A helical minibinder against a cyanobacterial coiled coil

A lone phenylalanine stands out on the binding site of the t-SNARE coiled-coil homology domain-containing protein from Cyanophyceae. Around it runs a long helical surface of aliphatic side chains, interspersed with polar and charged ones. A 93-residue minibinder lays two helices along this surface.

Target sequence: MTSSAQPNPPDKIDILIDQVGHFTEGSTELKLLVHEQAETAKQQAETAKQQAETAKQQAEAIEKQGDRFDHIDERLDRMANTVEQQSQNIDRIAAAMEASNRSQAEAINRLVNVVDRLLPPQP

Starting binder sequence: GIIKEIKKKLKENVEKISEIIKMLKENLDLLQKLLKKIKELLEYMKKNGDDKNSIERFKKRMEDLEKHIELEKKIIKIFEEAKQADIETIEIL

Backbone model:
Amino acid sequence: MTSSAQPNPPDKIDILIDQVGHFTEGSTELKLLVHEQAETAKQQAETAKQQAETAKQQAEAIEKQGDRFDHIDERLDRMANTVEQQSQNIDRIAAAMEASNRSQAEAINRLVNVVDRLLPPQP
Amino acid sequence: GIIKEIKKKLKENVEKISEIIKMLKENLDLLQKLLKKIKELLEYMKKNGDDKNSIERFKKRMEDLEKHIELEKKIIKIFEEAKQADIETIEIL
């Protein structure tokens, strides 16, 4: 006859509740910033794609008419700038994530271990 | 020329976005493991007759974690879409 179920100490449960809350709040703030930058990176990619489509259509029209049109160079310059802006944004995101990545993984694993200690031992 | 340089930078951006997605998915896996463990502990607390206020507070934290996980999934989707747009741009050029 074994008794395997006992209430966890209230102070340990309160500590866990606080720890999950602190992790979630801090991690959510970082992820909201990352979400904002992800939207920017997507907008930059879509803009570069539109610029490429427009430049290609103009190049094909010029080829069919046998004329040259220098406005394509201005569009390609704008596209290069957009792609570079995306690259800089991506670098900032990667640096922020790399700086916090190990810390976040360690925090999550610590929380899992705390939860495991509060669960009943397996037979 | 300039097209070749644009393609090179786009390919670099695709690779960097792929690394960001990998890091996000690894973090998502850890978050999902934590959520599973929290759900198990919540059920154990209910069985043991733990204080109802403590159970409700912990359930709120579980729900906050679920919202955080959904935010992570949304971010991954946005980066996958950005990556796809860059790939399509390379194909156009």
């Amino acid at each position: 006859m074994t008794s395997s179920a006992q209430p966890n100490p209230p102070d340990k449960i309160d500590i866990l509740i606080d720890q999950v809350g602190h992790f979630t709040e801090g991690s959510t703030e970082l992820k909201l910033l990352v979400h904002e930058q992800a939207e920017t990176a997507k907008q930059q990619a879509e803009t570069a794609k539109q610029q490429a489509e427009t430049a290609k259509q103009q190049a094909e029209a010029i080829e069919k008419q046998g004329d040259r049109f220098d406005h394509i160079d201005e569009r390609l310059d704008r596209m290069a700038n957009t792609v570079e802006q995306q690259s800089q944004n991506i670098d900032r995101i990667a640096a922020a994530m790399e700086a916090s990545n190990r810390s976040q993984a360690e925090a999550i694993n610590r929380l899992v271990n705390v939860v495991d200690r509060l669960l009943p031992p397996q037979p | 020329g300039i097209i070749k340089e644009i393609k090179k930078k786009l390919k670099e951006n695709v690779e960097k976005i792929s690394e960001i997605i990998k890091m996000l998915k690894e973090n998502l896996d850890l978050l999902q493991k934590l959520l599973k463990k929290i759900k198990e502990l919540l059920e154990y607390m209910k069985k043991n007759g733990d204080d109802k206020n403590s159970i409700e507070r912990f359930k709120k934290r579980m729900e906050d974690l679920e919202k955080h996980i959904e935010l992570e999934k949304k971010i991954i989707k946005i980066f996958e879409e950005a990556k796809q747009a860059d790939i399509e741009t390379i194909e156009i050029l």

The structures and binding changes described here are predictions of a computational model, not observations. Every edit is in the binder. Each mutant is made from, and compared with, the best design so far, called the parent sequence.

Leu30→Val is probably indistinguishable from the parent sequence in binding. In the first helix, leucine touches target Ala105 and Ile108, while the shorter valine reaches only Ile108. The alanine contact appears dispensable, but with nothing gained, leucine stays.

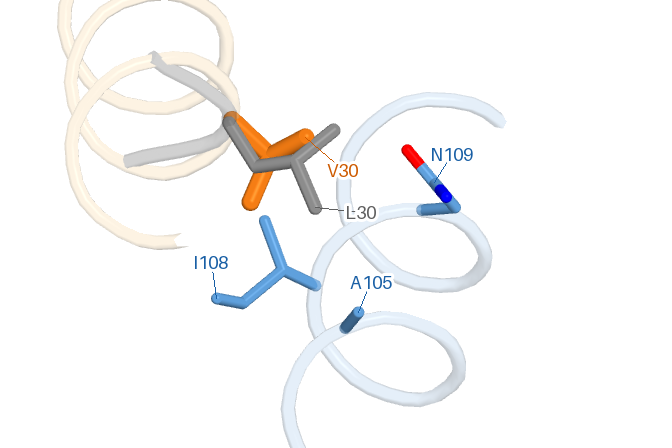
Leu30→Val beside target Ala105, Ile108 and Asn109, with the old side chain gray, the new one orange and target residues blue. These views use one predicted model apiece and draw its polar contacts as dashes; the text follows the consensus of the predictions, so the two can differ.

Predicted affinity after Glu40→Met and Arg61→Glu is essentially unchanged. Methionine keeps the contact with target Leu119 and adds Gln122. In the second helix, Arg61 lies against target Ile17, Val20 and Gly21, which glutamate only grazes. The changes may be minor or may cancel, and neither is kept.

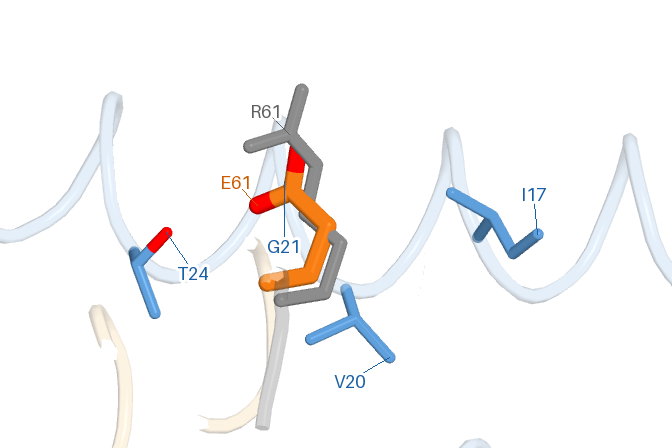
Arg61→Glu with target Ile17, Val20, Gly21 and Thr24.

With Leu10→Phe, Leu65→Lys, Ala82→Phe and Ile92→Leu, computed binding moves downward. Phe10 adds target Ala48, and Lys65 hydrogen-bonds to target Thr24. Phe82 spreads beyond target Lys42 to Ala41, Ala45, Gln86 and Ile90, while Leu92 loses target Lys56. Elsewhere, binder Ile20 and Met23 lose target Ile93 and Met97, respectively. The added bulk may prise the helices apart, though no single edit can be blamed. All are discarded.

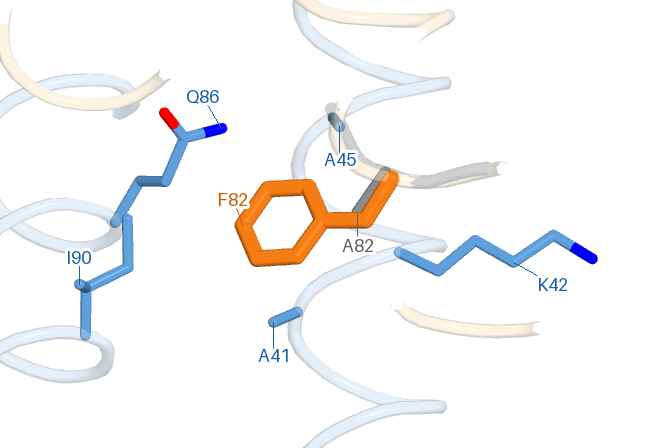
Ala82→Phe with target Ala41, Lys42, Ala45, Gln86 and Ile90.

The Lys37→Asn mutant performs on par with the parent sequence in the model. Lysine forms a salt bridge with target Asp116; asparagine instead hydrogen-bonds to the backbone of target Val112, and both touch target Val115. One polar interaction seems able to replace the other, and lysine remains.

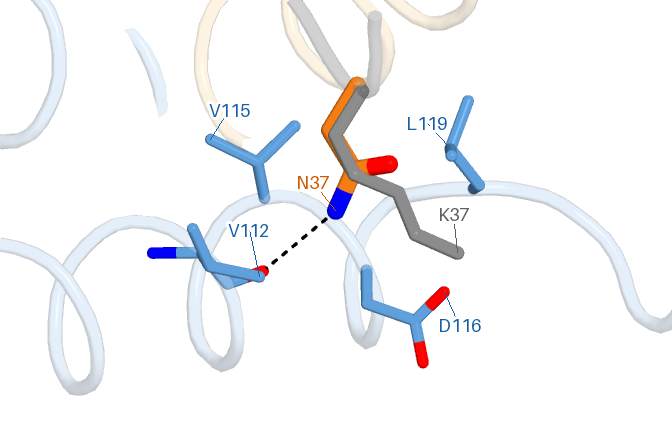
Lys37→Asn with target Val112, Val115, Asp116 and Leu119.

With Leu30→Ile, binding is expected to stay level. Like valine, isoleucine branches close to the backbone, holding target Ile108 while giving up Ala105. All three aliphatic residues appear adequate here, and the parent sequence stands.

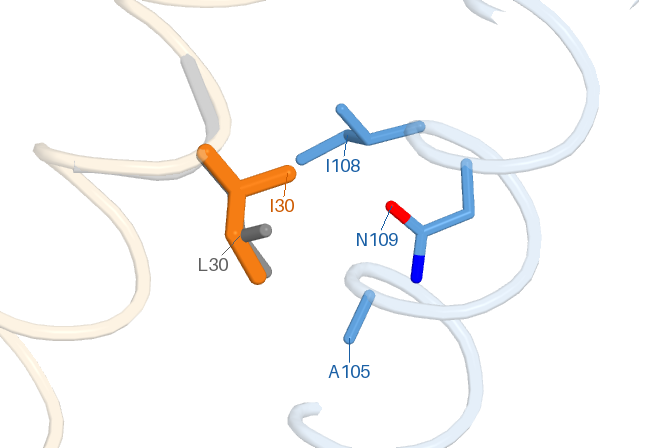
Leu30→Ile with target Ala105, Ile108 and Asn109.

According to the model, Leu34→Arg with Ile75→Thr likely diminishes binding. Leu34 nestles among target Ile108, Leu111 and Val112, of which arginine retains only Ile108. Thr75, in the second helix, gains a hydrogen bond to target His35 but loses isoleucine's contact with target Lys31. Both edits put polar groups in place of packed hydrocarbon, a plausible cause of the decline, and both are dropped.

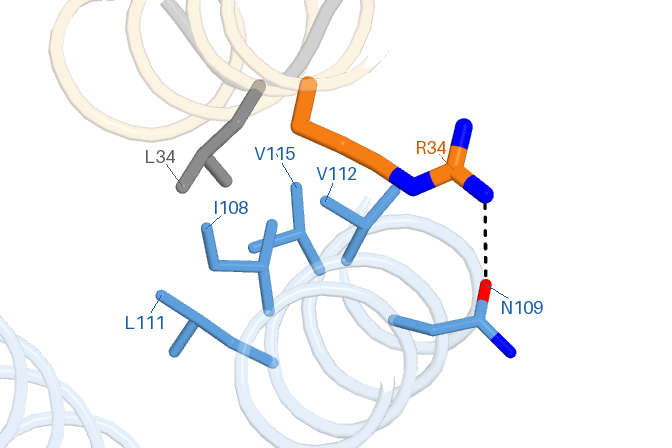
Leu34→Arg with target Ile108, Asn109, Leu111, Val112 and Val115.

The mutant carrying Glu81→Trp and Asp86→Asn probably binds about as tightly as the parent sequence. Tryptophan still rests on target Lys42 but trades the salt bridge for a hydrogen bond to target Glu46. Asparagine preserves aspartate's hydrogen bond to target Gln86. Neither negative charge looks essential, and the edits are not adopted.

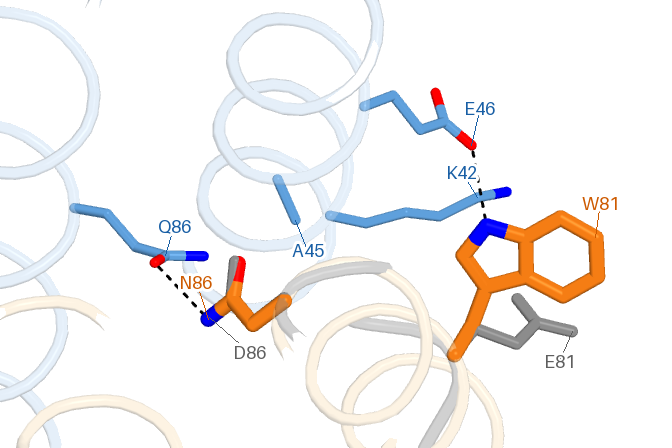
Glu81→Trp and Asp86→Asn with target Lys42, Ala45, Glu46 and Gln86.

Following Asp64→Asn and Ile92→Phe, modelled affinity turns out much the same. Asp64 only brushes target Thr24, and asparagine has no lasting partner. At the binder's tail, phenylalanine meets target Ala52, Glu53 and Lys56, just as isoleucine does. The larger ring finds no new partner, and the parent sequence is retained.

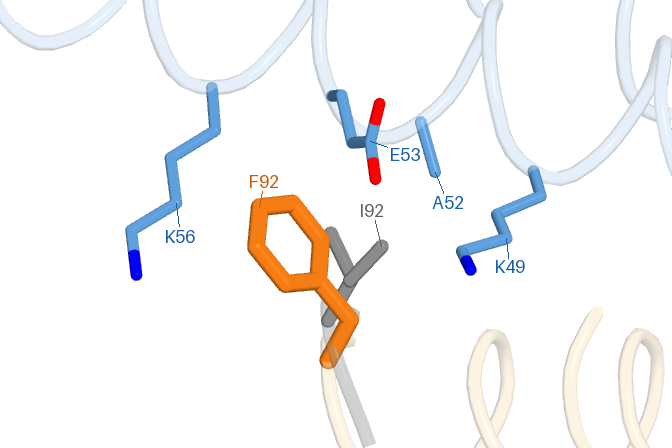
Ile92→Phe with target Lys49, Ala52, Glu53 and Lys56.

For Glu72→Gln, the prediction points neither up nor down. The salt bridge to target Lys31 becomes a hydrogen bond to the same residue. A neutral partner apparently serves this lysine about as well as an acid, and glutamate stays.

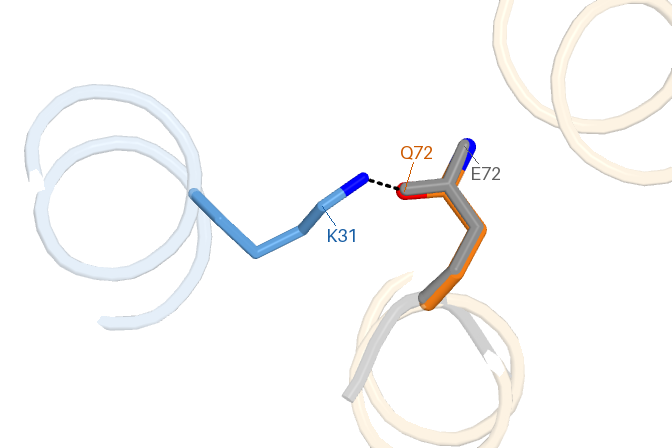
Glu72→Gln with target Lys31.

The Arg61→Tyr mutant performs better than the parent sequence in the model. Tyrosine keeps target Ile17 and Gly21 but loses Val20, and farther away binder Asn27 gains a hydrogen bond to target Gln104. A flat ring may suit the opening left by glycine, although the local contacts do not clearly explain the gain. This mutant becomes the parent sequence.

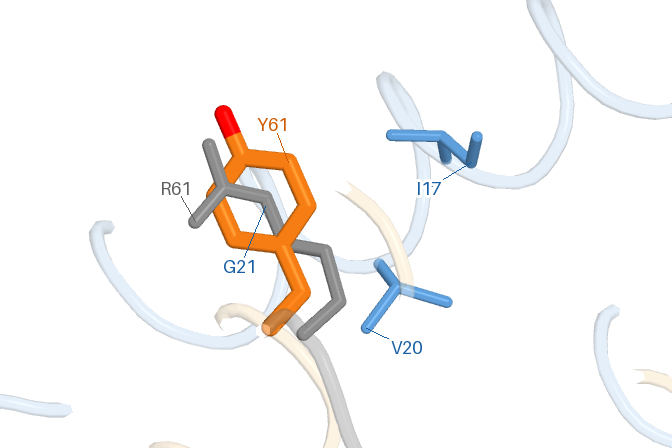
Arg61→Tyr with target Ile17, Val20 and Gly21.

Once Asn27→Ile, Leu31→Glu, Phe58→Leu and Tyr61→Glu are made together, binding is expected to increase greatly. Ile27 exchanges the hydrogen bond to target Gln104 for packing against Asn101, Gln104 and Ala105, and the backbone of binder Met23 now hydrogen-bonds to target Asn101. Glu31, like leucine, touches Ile108 and Phe23, the target's conspicuous phenylalanine. Leu58 and Glu61 keep target Ile17 but lose Leu16 and Gly21, respectively. Closer packing around position 27 is an attractive explanation, yet no mutant isolates it. All four edits are carried forward.

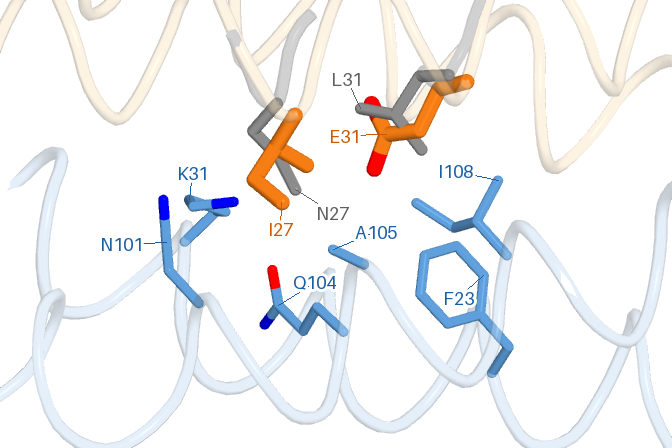
Asn27→Ile and Leu31→Glu with target Phe23, Lys31, Asn101, Gln104, Ala105 and Ile108.

The model suggests that combining Ile6→Leu, Asn13→Leu, Glu31→Leu and Arg57→Tyr likely weakens binding. Positions 6 and 31 keep their partners. Asn13, however, hydrogen-bonds to target Gln86, Ser87 and the backbone of Val83, which a leucine side chain cannot do. Tyr57 still touches target Ile17 but forfeits arginine's salt bridges to target Asp14 and Asp18. Either polar loss could account for the result, and the edits are set aside.

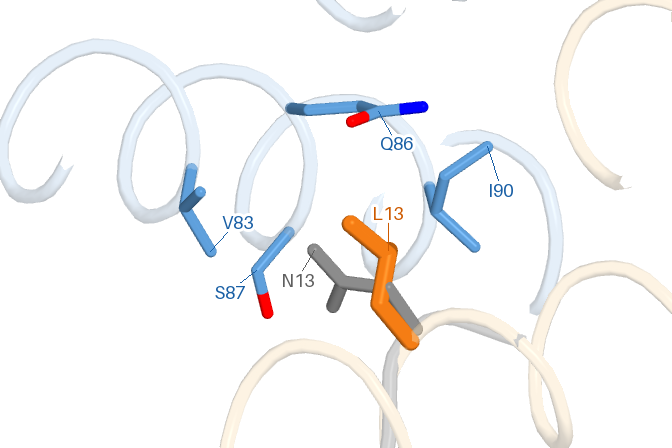
Asn13→Leu with target Val83, Gln86, Ser87 and Ile90.

The mutant with Leu34→Gln and Leu93→Phe is probably a looser binder than the parent sequence. Glutamine keeps target Ile108 and Leu111 but loses Val112, and binder Glu31 slips off target Phe23 and Ile108. The terminal phenylalanine matches leucine's contacts with target Ala52 and Met79. As with arginine, a polar group at 34 seems ill suited to this hydrophobic patch, though both mutants carry a second edit. Neither change is kept.

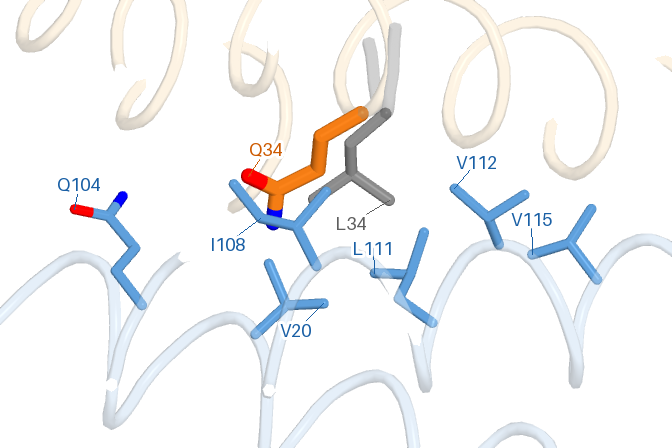
Leu34→Gln with target Val20, Gln104, Ile108, Leu111, Val112 and Val115.

Predicted affinity following Phe79→Leu and Leu93→Asn turns out higher. In the second helix, Phe79 touches target Val34, Ala38 and Ile93, whereas leucine meets only Ala38. Asn93 leaves target Ala52 and Met79 and merely skims Lys56. These reduced contacts do not explain the gain; perhaps less bulk lets the helices settle more comfortably. Both edits enter the parent sequence.

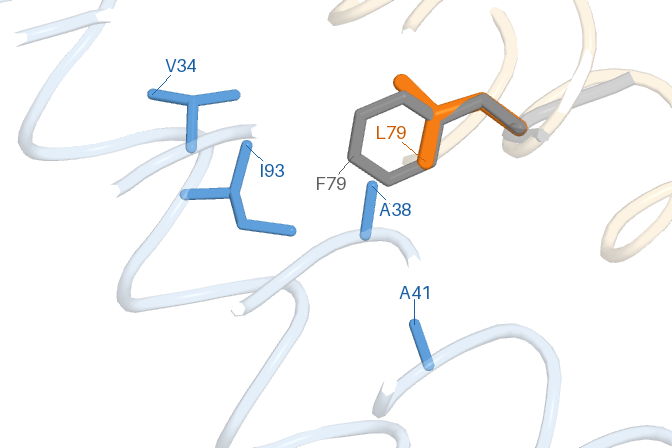
Phe79→Leu with target Val34, Ala38, Ala41 and Ile93.

With Ile27→Pro, Lys37→Arg, Glu81→Asp and Ala85→Arg, the computed direction of binding is downward. Arg37 and Asp81 preserve the salt bridges to target Asp116 and Lys42. Proline, which lacks the amide hydrogen a helix needs, gives up isoleucine's packing on target Asn101, Gln104 and Ala105, and the backbone hydrogen bond from binder Met23 disappears. Arg85 adds target Glu46 to Ala45 but brings positive charge near target Lys49. Helix distortion and repulsion are both plausible causes, and the mutant is discarded.

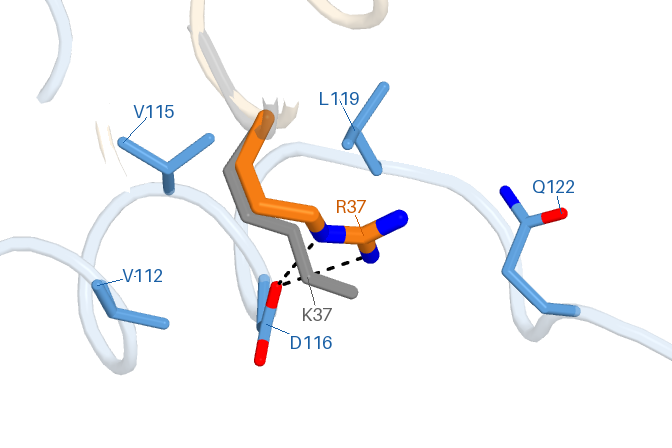
Lys37→Arg with target Val112, Val115, Asp116, Leu119 and Gln122.

The Ile6→Leu, Lys74→Asn mutant is modelled on par with the parent sequence. Leucine covers target Met79 and Ala80 as isoleucine does. Asn74 loses lysine's contact with target His35, which binder Ile78 picks up. Both positions seem tolerant of these edits, and neither is adopted.

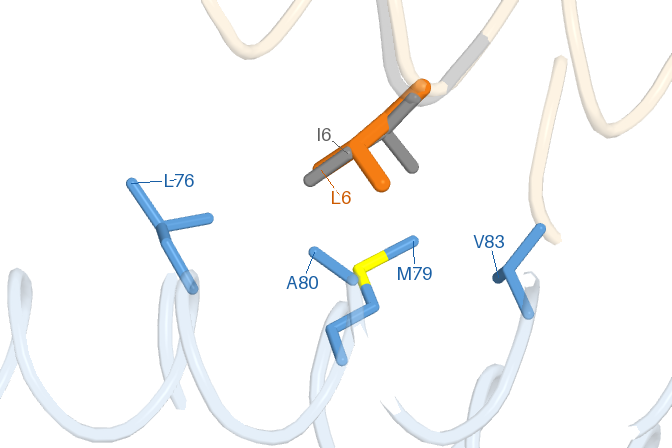
Ile6→Leu with target Leu76, Met79, Ala80 and Val83.

After Ile20→Arg and Met23→Lys, binding is expected to decrease. Arginine keeps target Ile93 and Ala94 and adds a salt bridge to Glu98. Lysine gives up methionine's packing on target Met97 and Glu98, along with the backbone hydrogen bond to Asn101. The new ion pair apparently cannot repay the cost of putting charges on this largely nonpolar stretch, so the parent sequence stands.

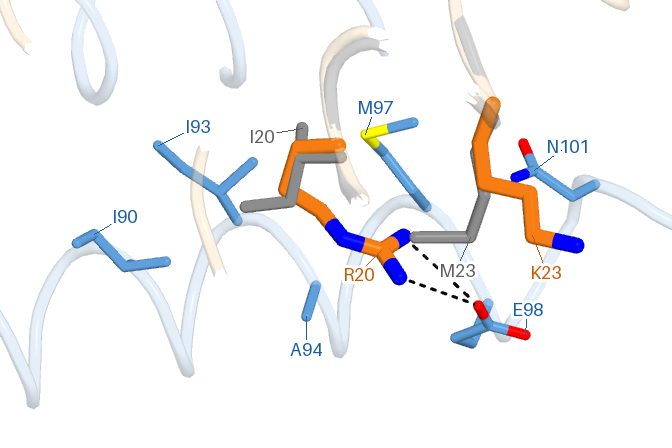
Ile20→Arg and Met23→Lys with target Ile90, Ile93, Ala94, Met97, Glu98 and Asn101.

By the model's account, Arg57→Lys with Leu71→Trp likely reduces binding. Tryptophan retains target Lys31, Leu32 and His35, adds Thr28 and hydrogen-bonds to His35. Lysine keeps target Ile17 but, despite its charge, loses the bridges to Asp14 and Asp18. Arginine's broad guanidinium group may be needed to span these acids, although crowding by tryptophan cannot be excluded. Both edits are dropped.

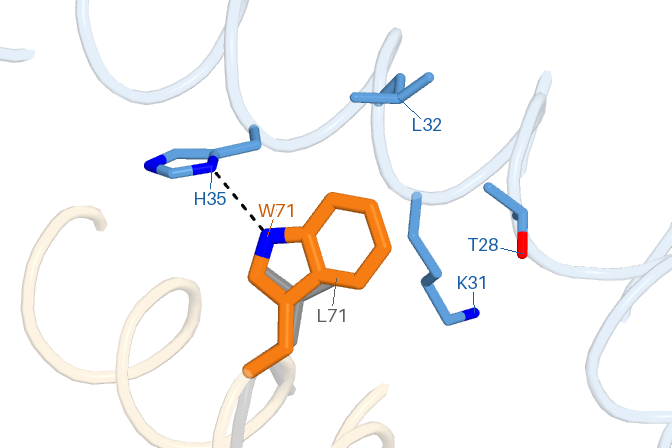
Leu71→Trp with target Thr28, Lys31, Leu32 and His35.

The best design overall carries Asn27→Ile, Leu31→Glu, Phe58→Leu, Arg61→Glu (by way of tyrosine), Phe79→Leu and Leu93→Asn. It is predicted to bind far better than the starting sequence, with a confidently modelled interface.

Final binder sequence: GIIKEIKKKLKENVEKISEIIKMLKEILDLEQKLLKKIKELLEYMKKNGDDKNSIERLKKEMEDLEKHIELEKKIIKILEEAKQADIETIEIN

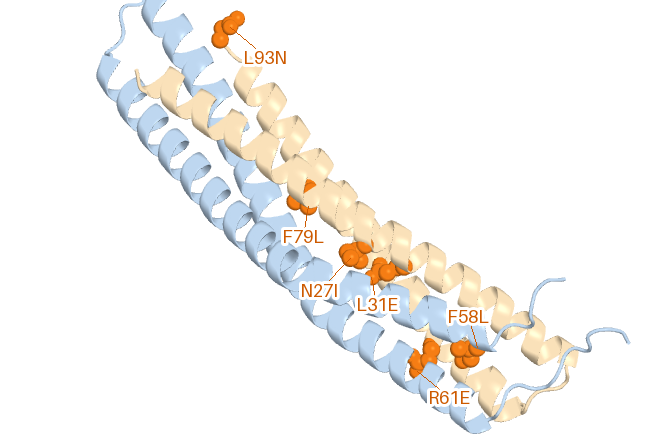
The final complex, with the target pale blue, the binder pale orange and side chains that differ from the start as orange spheres.

The predictions favor a nonpolar stripe on the binder's first helix, with Ile20 and Met23 over target Ile93, Ala94 and Met97, Ile27 by target Asn101 and Ala105, and Leu34 against target Ile108, Leu111 and Val112. They also favor retaining two polar anchors: binder Asn13 at target Gln86 and Ser87, and binder Arg57 at target Asp14 and Asp18. The best design pairs a leucine at 79 with a polar final residue. Most of these preferences are inferred from combined edits.

There appears to be latitude at binder positions 6, 30 and 92 for other hydrophobic residues, and at 37, 72, 81 and 86 for uncharged hydrogen-bonding ones. The predictions argue against polar side chains at 34, positive charges at 20 and 23, proline within the helix, and large rings at 71 or 82, whose extra contacts come in mutants predicted to bind less well.